The target is ferredoxin 1 from Pseudomonas putida.

Target sequence: TFVVTDNCIKCKYTDCVEVCPVDCFYEGPNFLVIHPDECIDCALCEPECPAQAIFSEDEVPSGMENFIELNAELAEIWPNITERKDALPDAEEWDGKPGKIADLER

Starting minibinder: PLHYFSPARVRRMSPAELERSLEMLEEMFREIAAEMMRVKRRNGPIADDVRAGFRARISRLKDIYQFTRRLLRARQ

Backbone model:
């Protein structure tokens, strides 16, 4: 599976949603997650993410392993997103800032 | 390669042929992703015109994939 990590928080660009052939993205107020059981491992979302926030499960950066379980958990709770949307209003301001998990909105 | 997946041809496929087609399409997606990643590693951010070319290829394959998967589900 692929995993959406920290830099997506408060950015939510959604370019990845557009290229996903199986629509396995789920959305919260300021974050996106991938359903690990629905993902077909096509890898298209990784190069498409402007925030560079998406990684193969095996390539998740050190210190971000908690996002693996977080994606699985939230994908069972949050609604499915199948079409690209505008990024959040302040995405460019927040893009690249570390430790945004403290700002995650459930 | 896209001629193999024309709507008329896909409609005549058996469930086994549809499953094989989905596997082929999945591998084609992975090949495009790997190509995009190689471009990024060599040249940095992918230029807009190059990215548009990739997105056009992805969009065509996604349409075929979703149609094929829908037919497989309808026949199960």
């Amino acid at each position: 599976t692929f995993v959406v990590t920290d830099n997506c928080i408060k950015c939510k660009y959604t370019d990845c949603v557009e290229v996903c052939p199986v629509d396995c993205f789920y959305e919260g107020p300021n974050f996106l997650v991938i359903h690990p059981d629905e993902c077909i491992d096509c890898a298209l979302c990784e190069p498409e993410c402007p925030a560079q926030a998406i990684f193969s499960e095996d390539e998740v950066p050190s210190g971000m392993e908690n996002f693996i379980e977080l994606n699985a958990e939230l994908a069972e709770i949050w609604p499915n997103i199948t079409e690209r949307k505008d990024a959040l209003p302040d995405a460019e301001e927040w893009d690249g800032k570390p430790g945004k998990i403290a700002d995650l909105e459930r | 390669p896209l001629h193999y997946f024309s709507p008329a041809r896909v409609r005549r496929m058996s469930p086994a042929e549809l499953e094989r087609s989905l596997e082929m399409l999945e591998e084609m997606f992975r090949e495009i992703a790997a190509e995009m990643m190689r471009v990024k590693r060599r040249n940095g951010p992918i230029a807009d015109d190059v990215r548009a070319g990739f997105r056009a290829r992805i969009s065509r394959l996604k349409d075929i994939y979703q149609f094929t998967r829908r037919l497989l589900r309808a026949r199960q």

All structures and binding effects described here are predicted by computer rather than measured in a laboratory.

Does Pro15Ala, in the binder's first helix, leave binding intact?

Result: Yes, predicted binding is essentially untouched. Neither proline nor alanine makes a lasting contact with the target, which probably explains the indifference. The starting design remains the incumbent, the design to beat.

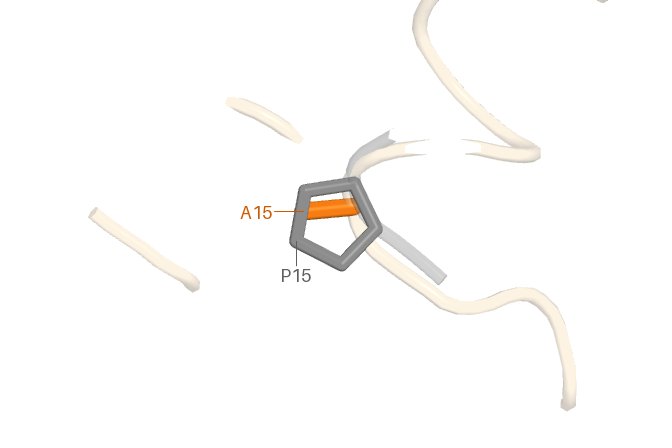
Pro15Ala, with the old side chain in gray and the new in orange; target residues, blue in close-ups, are too distant to appear here. Here and below, any dashes link polar atoms that lie close in one sampled model; the description keeps to bonds found in a majority of the models.

In what direction, if any, would Met13Phe in a binder loop and Lys40Leu in the first helix move binding?

Result: Upward, by prediction, and both swaps enter the incumbent. Position 13 does not engage the target with either side chain. The binder's Lys40 rests against target Pro47, whereas leucine holds no steady contact here. The contacts do not explain the gain, and this variant alone cannot divide the credit.

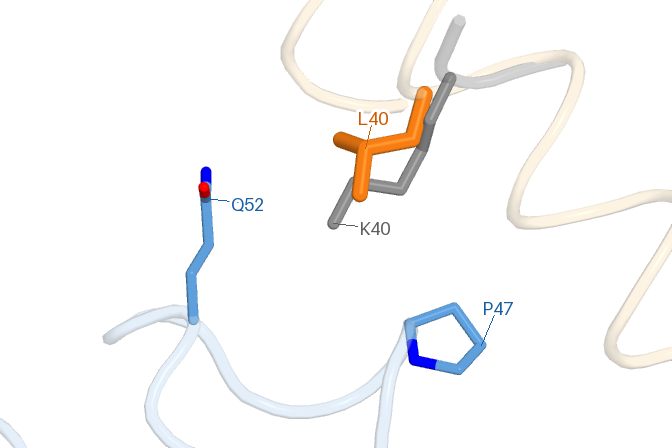
Lys40Leu, shown with target Pro47 and Gln52.

True or false: Ile32Tyr in the first helix and Arg55Lys in the second would boost the binder's affinity.

Result: False; predicted affinity goes down. Tyrosine loses the hydrophobic contact that Ile32 makes with target Leu44. Lysine keeps arginine's salt bridges to target Asp15 and Glu48 and adds one to Glu18, but no longer lies against Glu48. Lost packing may outweigh the extra charge pairing, though either swap could be responsible.

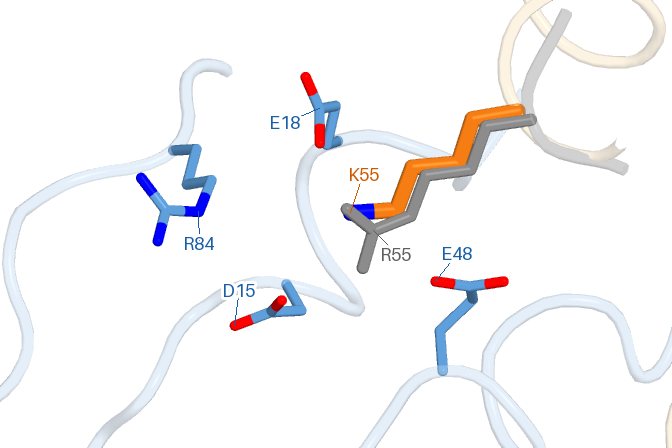
Arg55Lys among target Asp15, Glu18, Glu48 and Arg84.

Before I put the first-helix swaps Ile32Phe and Met37His on the order sheet, tell me: do they hurt binding?

Result: Yes, modelled binding suffers badly. Phenylalanine only grazes target Leu44, so an aromatic ring seems a poor substitute for compact, branched isoleucine. The binder's Met37 lies across target Glu46 and Pro47, while histidine keeps only Pro47. The binder's Arg30 and Arg51 also each lose a hydrogen bond to the target backbone.

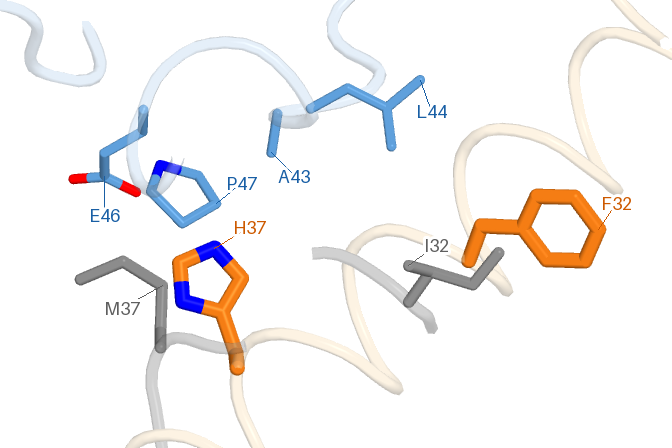
Met37His and Ile32Phe beside target Ala43, Leu44, Glu46 and Pro47.

How should the variant with Phe29Met in the first helix and Arg51Leu in the second be ranked against the incumbent?

Result: Level with it in predicted binding, so neither swap is kept. Methionine covers the same target residues as phenylalanine, the nonpolar Pro21, Cys42 and Leu44. Leucine gives up Arg51's salt bridge to target Glu48 and hydrogen bond to the Pro47 backbone. New packing against that proline by the binder's Ala33 and Leu40 may compensate.

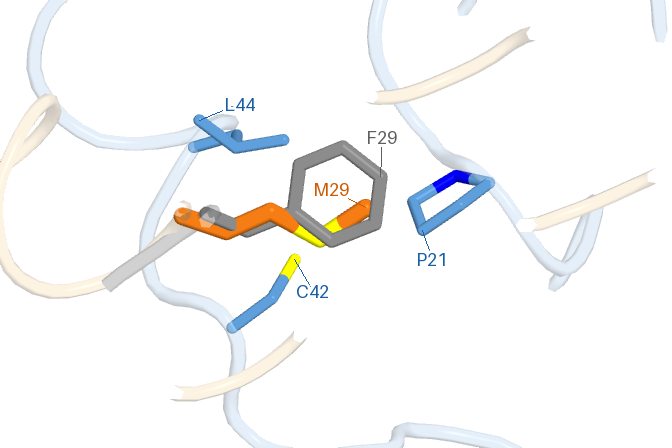
Phe29Met with target Pro21, Cys42 and Leu44.

What do Met37Asp in the first helix and Arg73Ala in the second do to the binder's affinity?

Result: They lower the computed affinity. Aspartate loses methionine's packing against target Glu46 and Pro47 and brings a negative charge close to that glutamate. The binder's position 73 has no stable target contact before or after, so aspartate is the likelier cause, although it is not tested alone.

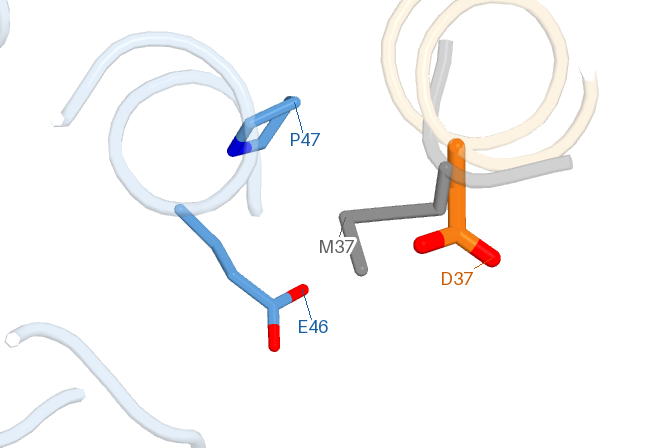
Met37Asp near target Glu46 and Pro47.

Does Arg73Lys, late in the binder's second helix, leave binding intact?

Result: Yes, expected binding hardly changes, and the incumbent stays. The swap preserves the positive charge at a position that does not engage the target, so there is presumably little to disturb.

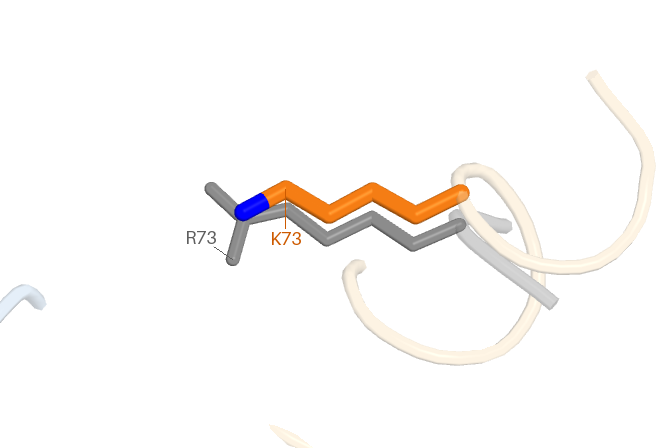
Arg73Lys, with no target residue near enough to draw.

Which way, if any, would Met36Leu in the first helix and Lys62Leu in the second move binding?

Result: Steeply downward in the prediction. The binder's Lys62 donates hydrogen bonds to the backbone of target Glu18 and Cys20. Leucine can lean on target Val19 and Pro21, but its side chain has no donor. At binder position 36, leucine keeps target Pro47 and loses Glu48. The missing hydrogen bonds are a plausible cause, but the two swaps cannot be separated.

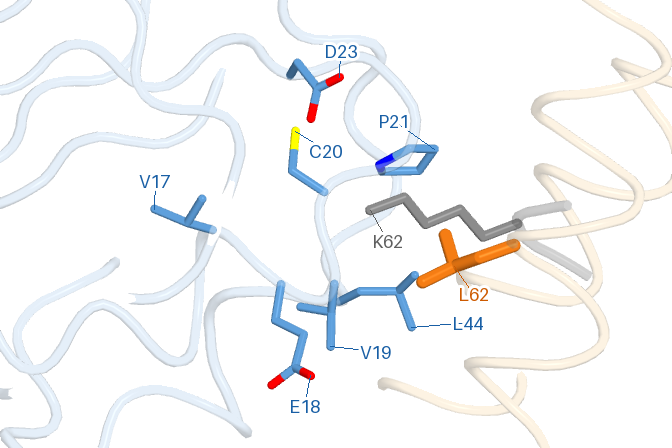
Lys62Leu with target residues including Glu18, Val19, Cys20 and Pro21.

True or false: Phe29Trp, in the first helix, would boost the binder's affinity.

Result: False; modelled affinity falls. Tryptophan retains target Pro21, Cys42 and Leu44 and even reaches target Ile40. However, the binder's Ile32 leaves target Leu44, its Ile58 leaves target Val19, and its Lys62 loses the hydrogen bond to target Glu18. The larger ring appears to unsettle its neighbours, at a site that accommodates flexible methionine.

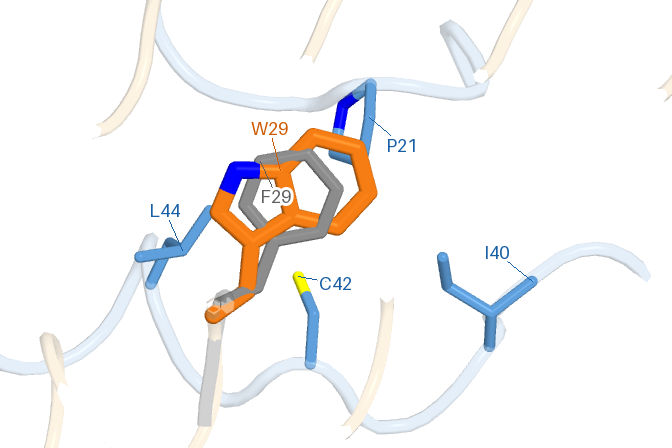
Phe29Trp with target Pro21, Ile40, Cys42 and Leu44.

Before I order Met37Tyr in the first helix together with Gln66Leu in the second, tell me: does the pair hurt binding?

Result: Yes, predicted binding suffers greatly. Tyrosine keeps the packing against target Glu46 and Pro47 and adds a hydrogen bond to Glu46. Leucine, though, forfeits Gln66's hydrogen bond to the backbone of target Pro21 and merely brushes Pro21, Val22 and Asp23. That loss, tyrosine's bulk, or both may account for the drop.

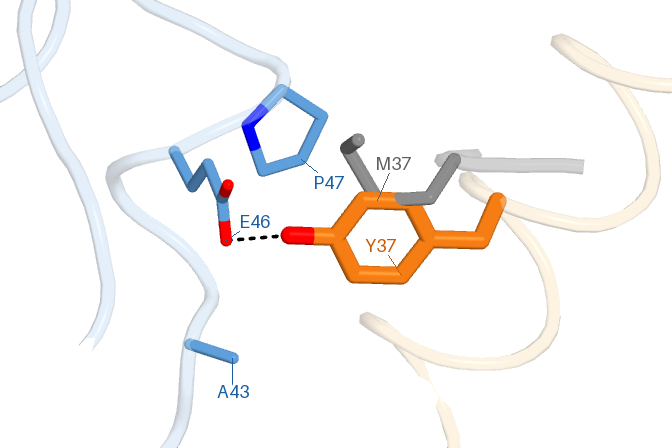
Met37Tyr beside target Ala43, Glu46 and Pro47.

Where should Ala56Glu, a second-helix variant, rank against the incumbent?

Result: Level with it in computed binding, and it is not adopted. An added negative charge might seem risky against so acidic a target, but neither side chain makes sustained contact with it. The cost of a charge probably depends on how close it comes.

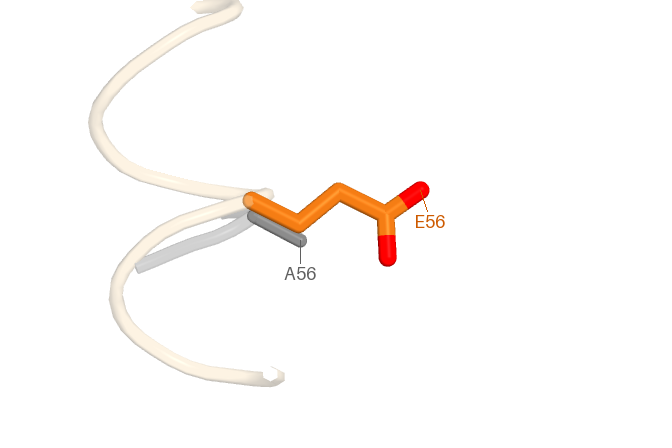
Ala56Glu, with no target residue within drawing distance.

What does Ala33Met, in the first helix, do to the binder's affinity?

Result: It sharply lowers predicted affinity. Alanine's methyl group sits against target Ala43 and Leu44. Methionine keeps both and extends to Pro47, but the binder's Phe29 loses target Cys42, its Ile32 loses target Leu44, and its Arg30 loses the hydrogen bond to target Asp41. A small residue here probably lets the helix approach closely enough for those neighbours to engage.

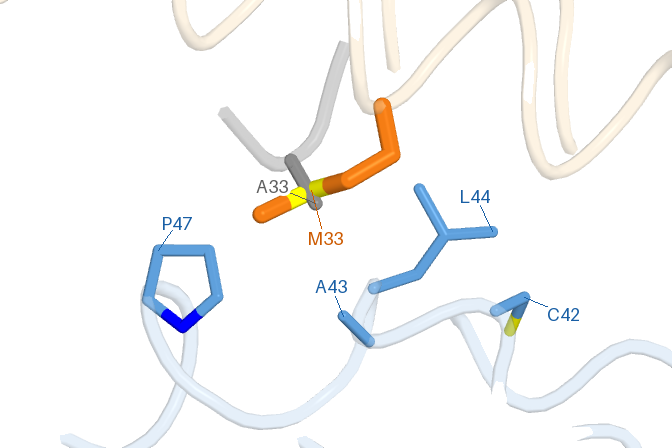
Ala33Met with target Cys42, Ala43, Leu44 and Pro47.

Do Gly53Arg and Thr68Ile, both in the binder's second helix, leave binding intact?

Result: Yes, modelled binding is about the same, and the incumbent stands. Neither position holds on to the target before or after. The arginine finds no lasting acidic partner there, which suggests that simply adding positive charge is not enough.

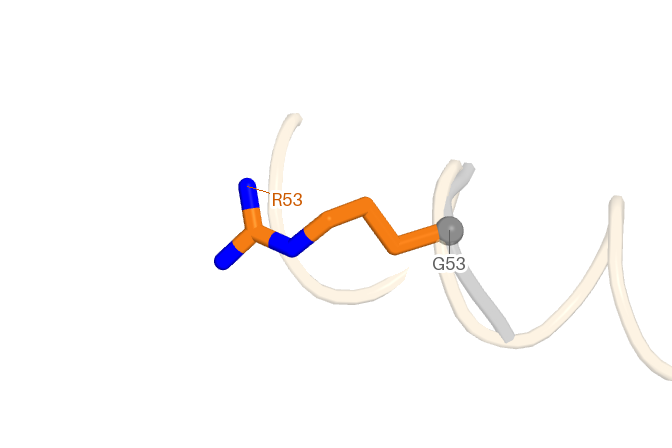
Gly53Arg, with no target residue close enough to show.

In what direction, if any, would Met37Gly in the first helix move binding?

Result: Downward, according to the prediction. With no side chain, glycine gives up the packing against target Glu46 and Pro47, and it may also loosen the helix. Unlike the histidine, aspartate and tyrosine swaps, this one comes alone, giving more direct evidence that the binder's Met37 contributes.

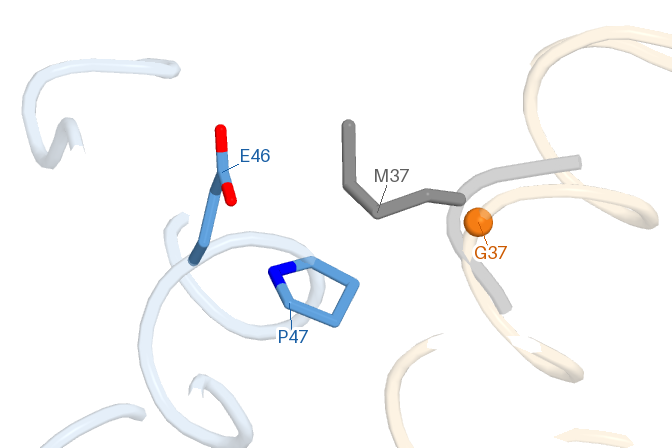
Met37Gly near target Glu46 and Pro47.

True or false: Leu40Lys in the first helix, with Arg73Ala in the second, would boost the binder's affinity.

Result: Probably false; computed affinity seems to go down, though with some doubt. Restoring the original lysine restores its contact with target Pro47, while binder position 73 stays out of the interface. These contacts offer no clear reason for a decline.

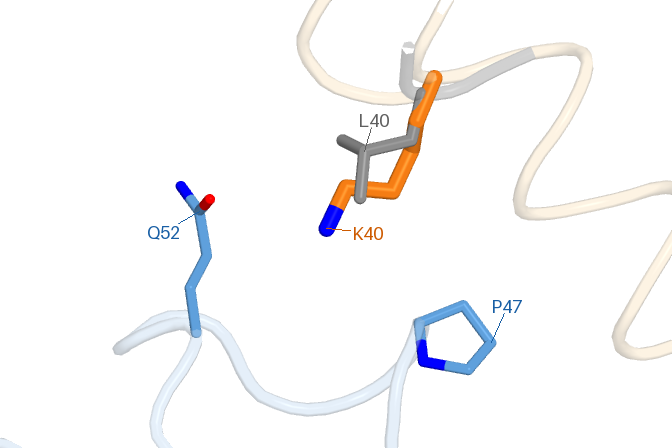
Leu40Lys with target Pro47 and Gln52.

Before Ala8Lys, in a loop near the binder's start, goes on the order sheet, does it hurt binding?

Result: Yes, expected binding suffers severely. Neither residue is in steady touch with the target, and the shifts elsewhere are mixed: the binder's Arg55 stops packing against target Glu48, while salt bridges form to target Glu18 and Asp23. The contacts leave so large a loss unexplained.

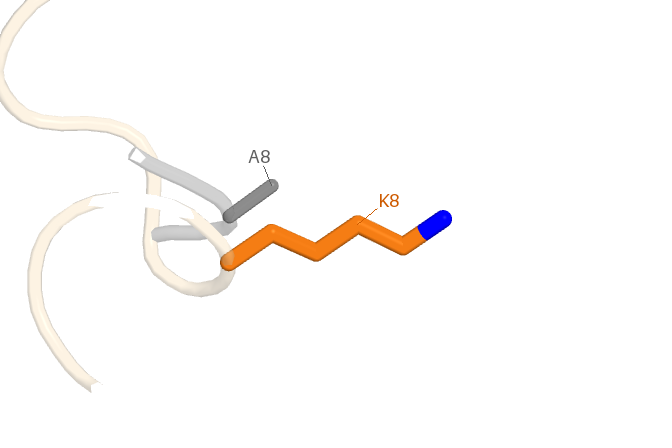
Ala8Lys, with the target too distant to draw.

How should Arg75Met, at the tip of the second helix, be ranked against the incumbent?

Result: Slightly above it in predicted binding, so the swap is carried forward. Neither side chain engages the target. The binder's Leu40 now settles against target Pro47, but that also happens in level and poorer variants, so it is a weak explanation for this small gain.

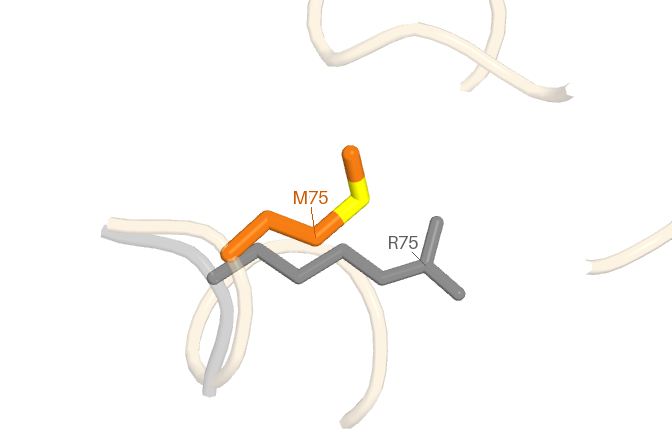
Arg75Met, with no target residue in drawing range.

What does the first-helix swap Leu40Lys, on its own, do to the binder's affinity?

Result: It lowers modelled affinity. Like leucine in the incumbent, lysine touches target Pro47, and it adds a hydrogen bond to that residue's backbone while the binder's Arg51 loses its own. Competition is conceivable, but the starting design has both Lys40 and the Arg51 bond, so the mechanism is unsettled. The isolated swap does show that leucine is favored over lysine here.

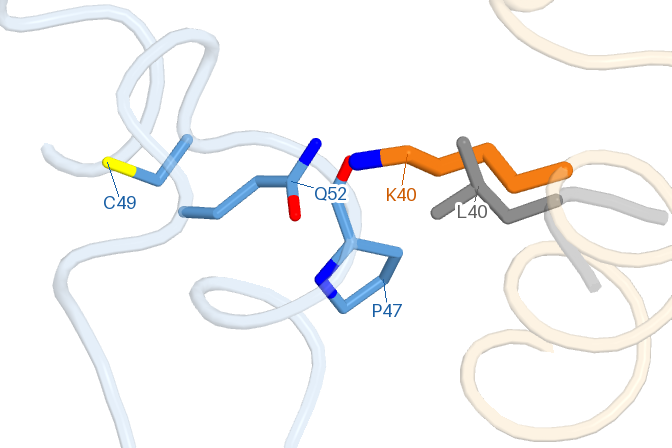
Leu40Lys with target Pro47, Cys49 and Gln52.

Does Pro45Tyr, in the loop between the binder's helices, leave binding intact?

Result: Yes, and it improves predicted binding, so it joins the incumbent. Neither residue makes a persistent target contact, and the binder's Leu40 slips off target Pro47. Replacing rigid proline might let the loop position the helices more favorably, but the contacts themselves give no explanation.

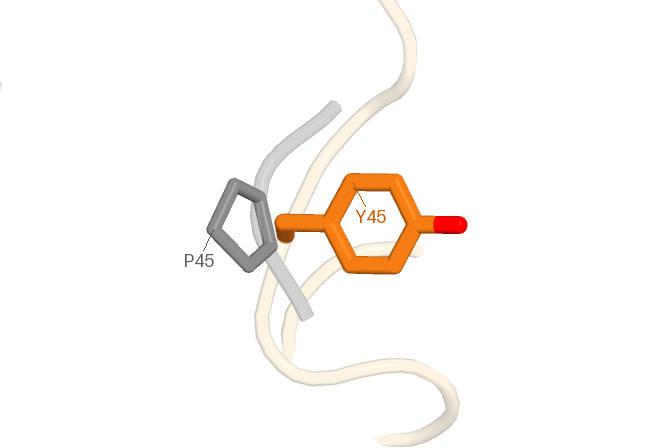
Pro45Tyr, with no target residue near enough to appear.

The best design overall carries Met13Phe, Lys40Leu, Pro45Tyr and Arg75Met. It is predicted to bind far better than the starting design, with a confidently modelled interface.

Final sequence: PLHYFSPARVRRFSPAELERSLEMLEEMFREIAAEMMRVLRRNGYIADDVRAGFRARISRLKDIYQFTRRLLRAMQ

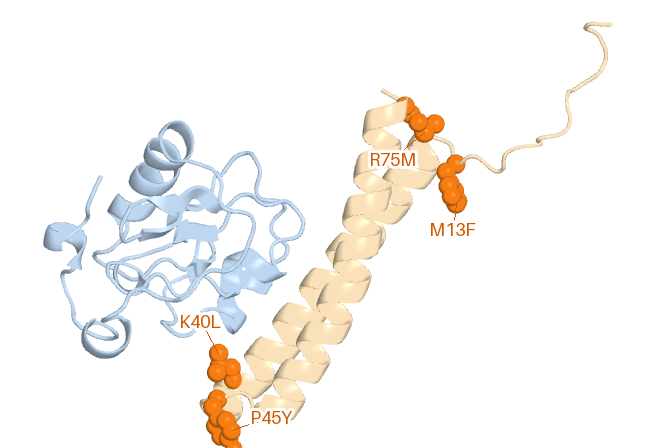
The whole final complex, with the target in pale blue, the binder in pale orange and the side chains that differ from the start as orange spheres.

What, then, does this target want from a binder? The predictions favor a closely fitted hydrophobic face. On the binder, that means phenylalanine or perhaps methionine at 29 over target Pro21, Cys42 and Leu44, isoleucines at 32 and 58 against target Leu44, a small alanine at 33, and flexible methionines at 36 and 37 around target Pro47.

They also favor keeping the surrounding polar side chains. The binder's Arg30, Lys62 and Gln66 donate hydrogen bonds to the target backbone, and its Arg55 pairs with target Asp15 and Glu48. The evidence for Arg55, Lys62 and Gln66 comes from paired swaps, as does the hint that Arg51 is replaceable. The binder's Glu26, Tyr65 and Arg69 add packing around target Ile40 and Val22, but like Arg30 and Ile58 they are never varied.

The predictions argue against extra bulk at binder positions 29 and 33, glycine at 37, and lysine at 8 or 40. Less directly, they disfavor aromatic rings at 32 and 37, a negative charge beside target Glu46, and leucine in place of the donors at 62 and 66. The predicted gains come from leaving the central contacts alone and changing the periphery, with leucine at 40, tyrosine at 45 and, slightly, methionine at 75; the contribution of Phe13 remains unknown.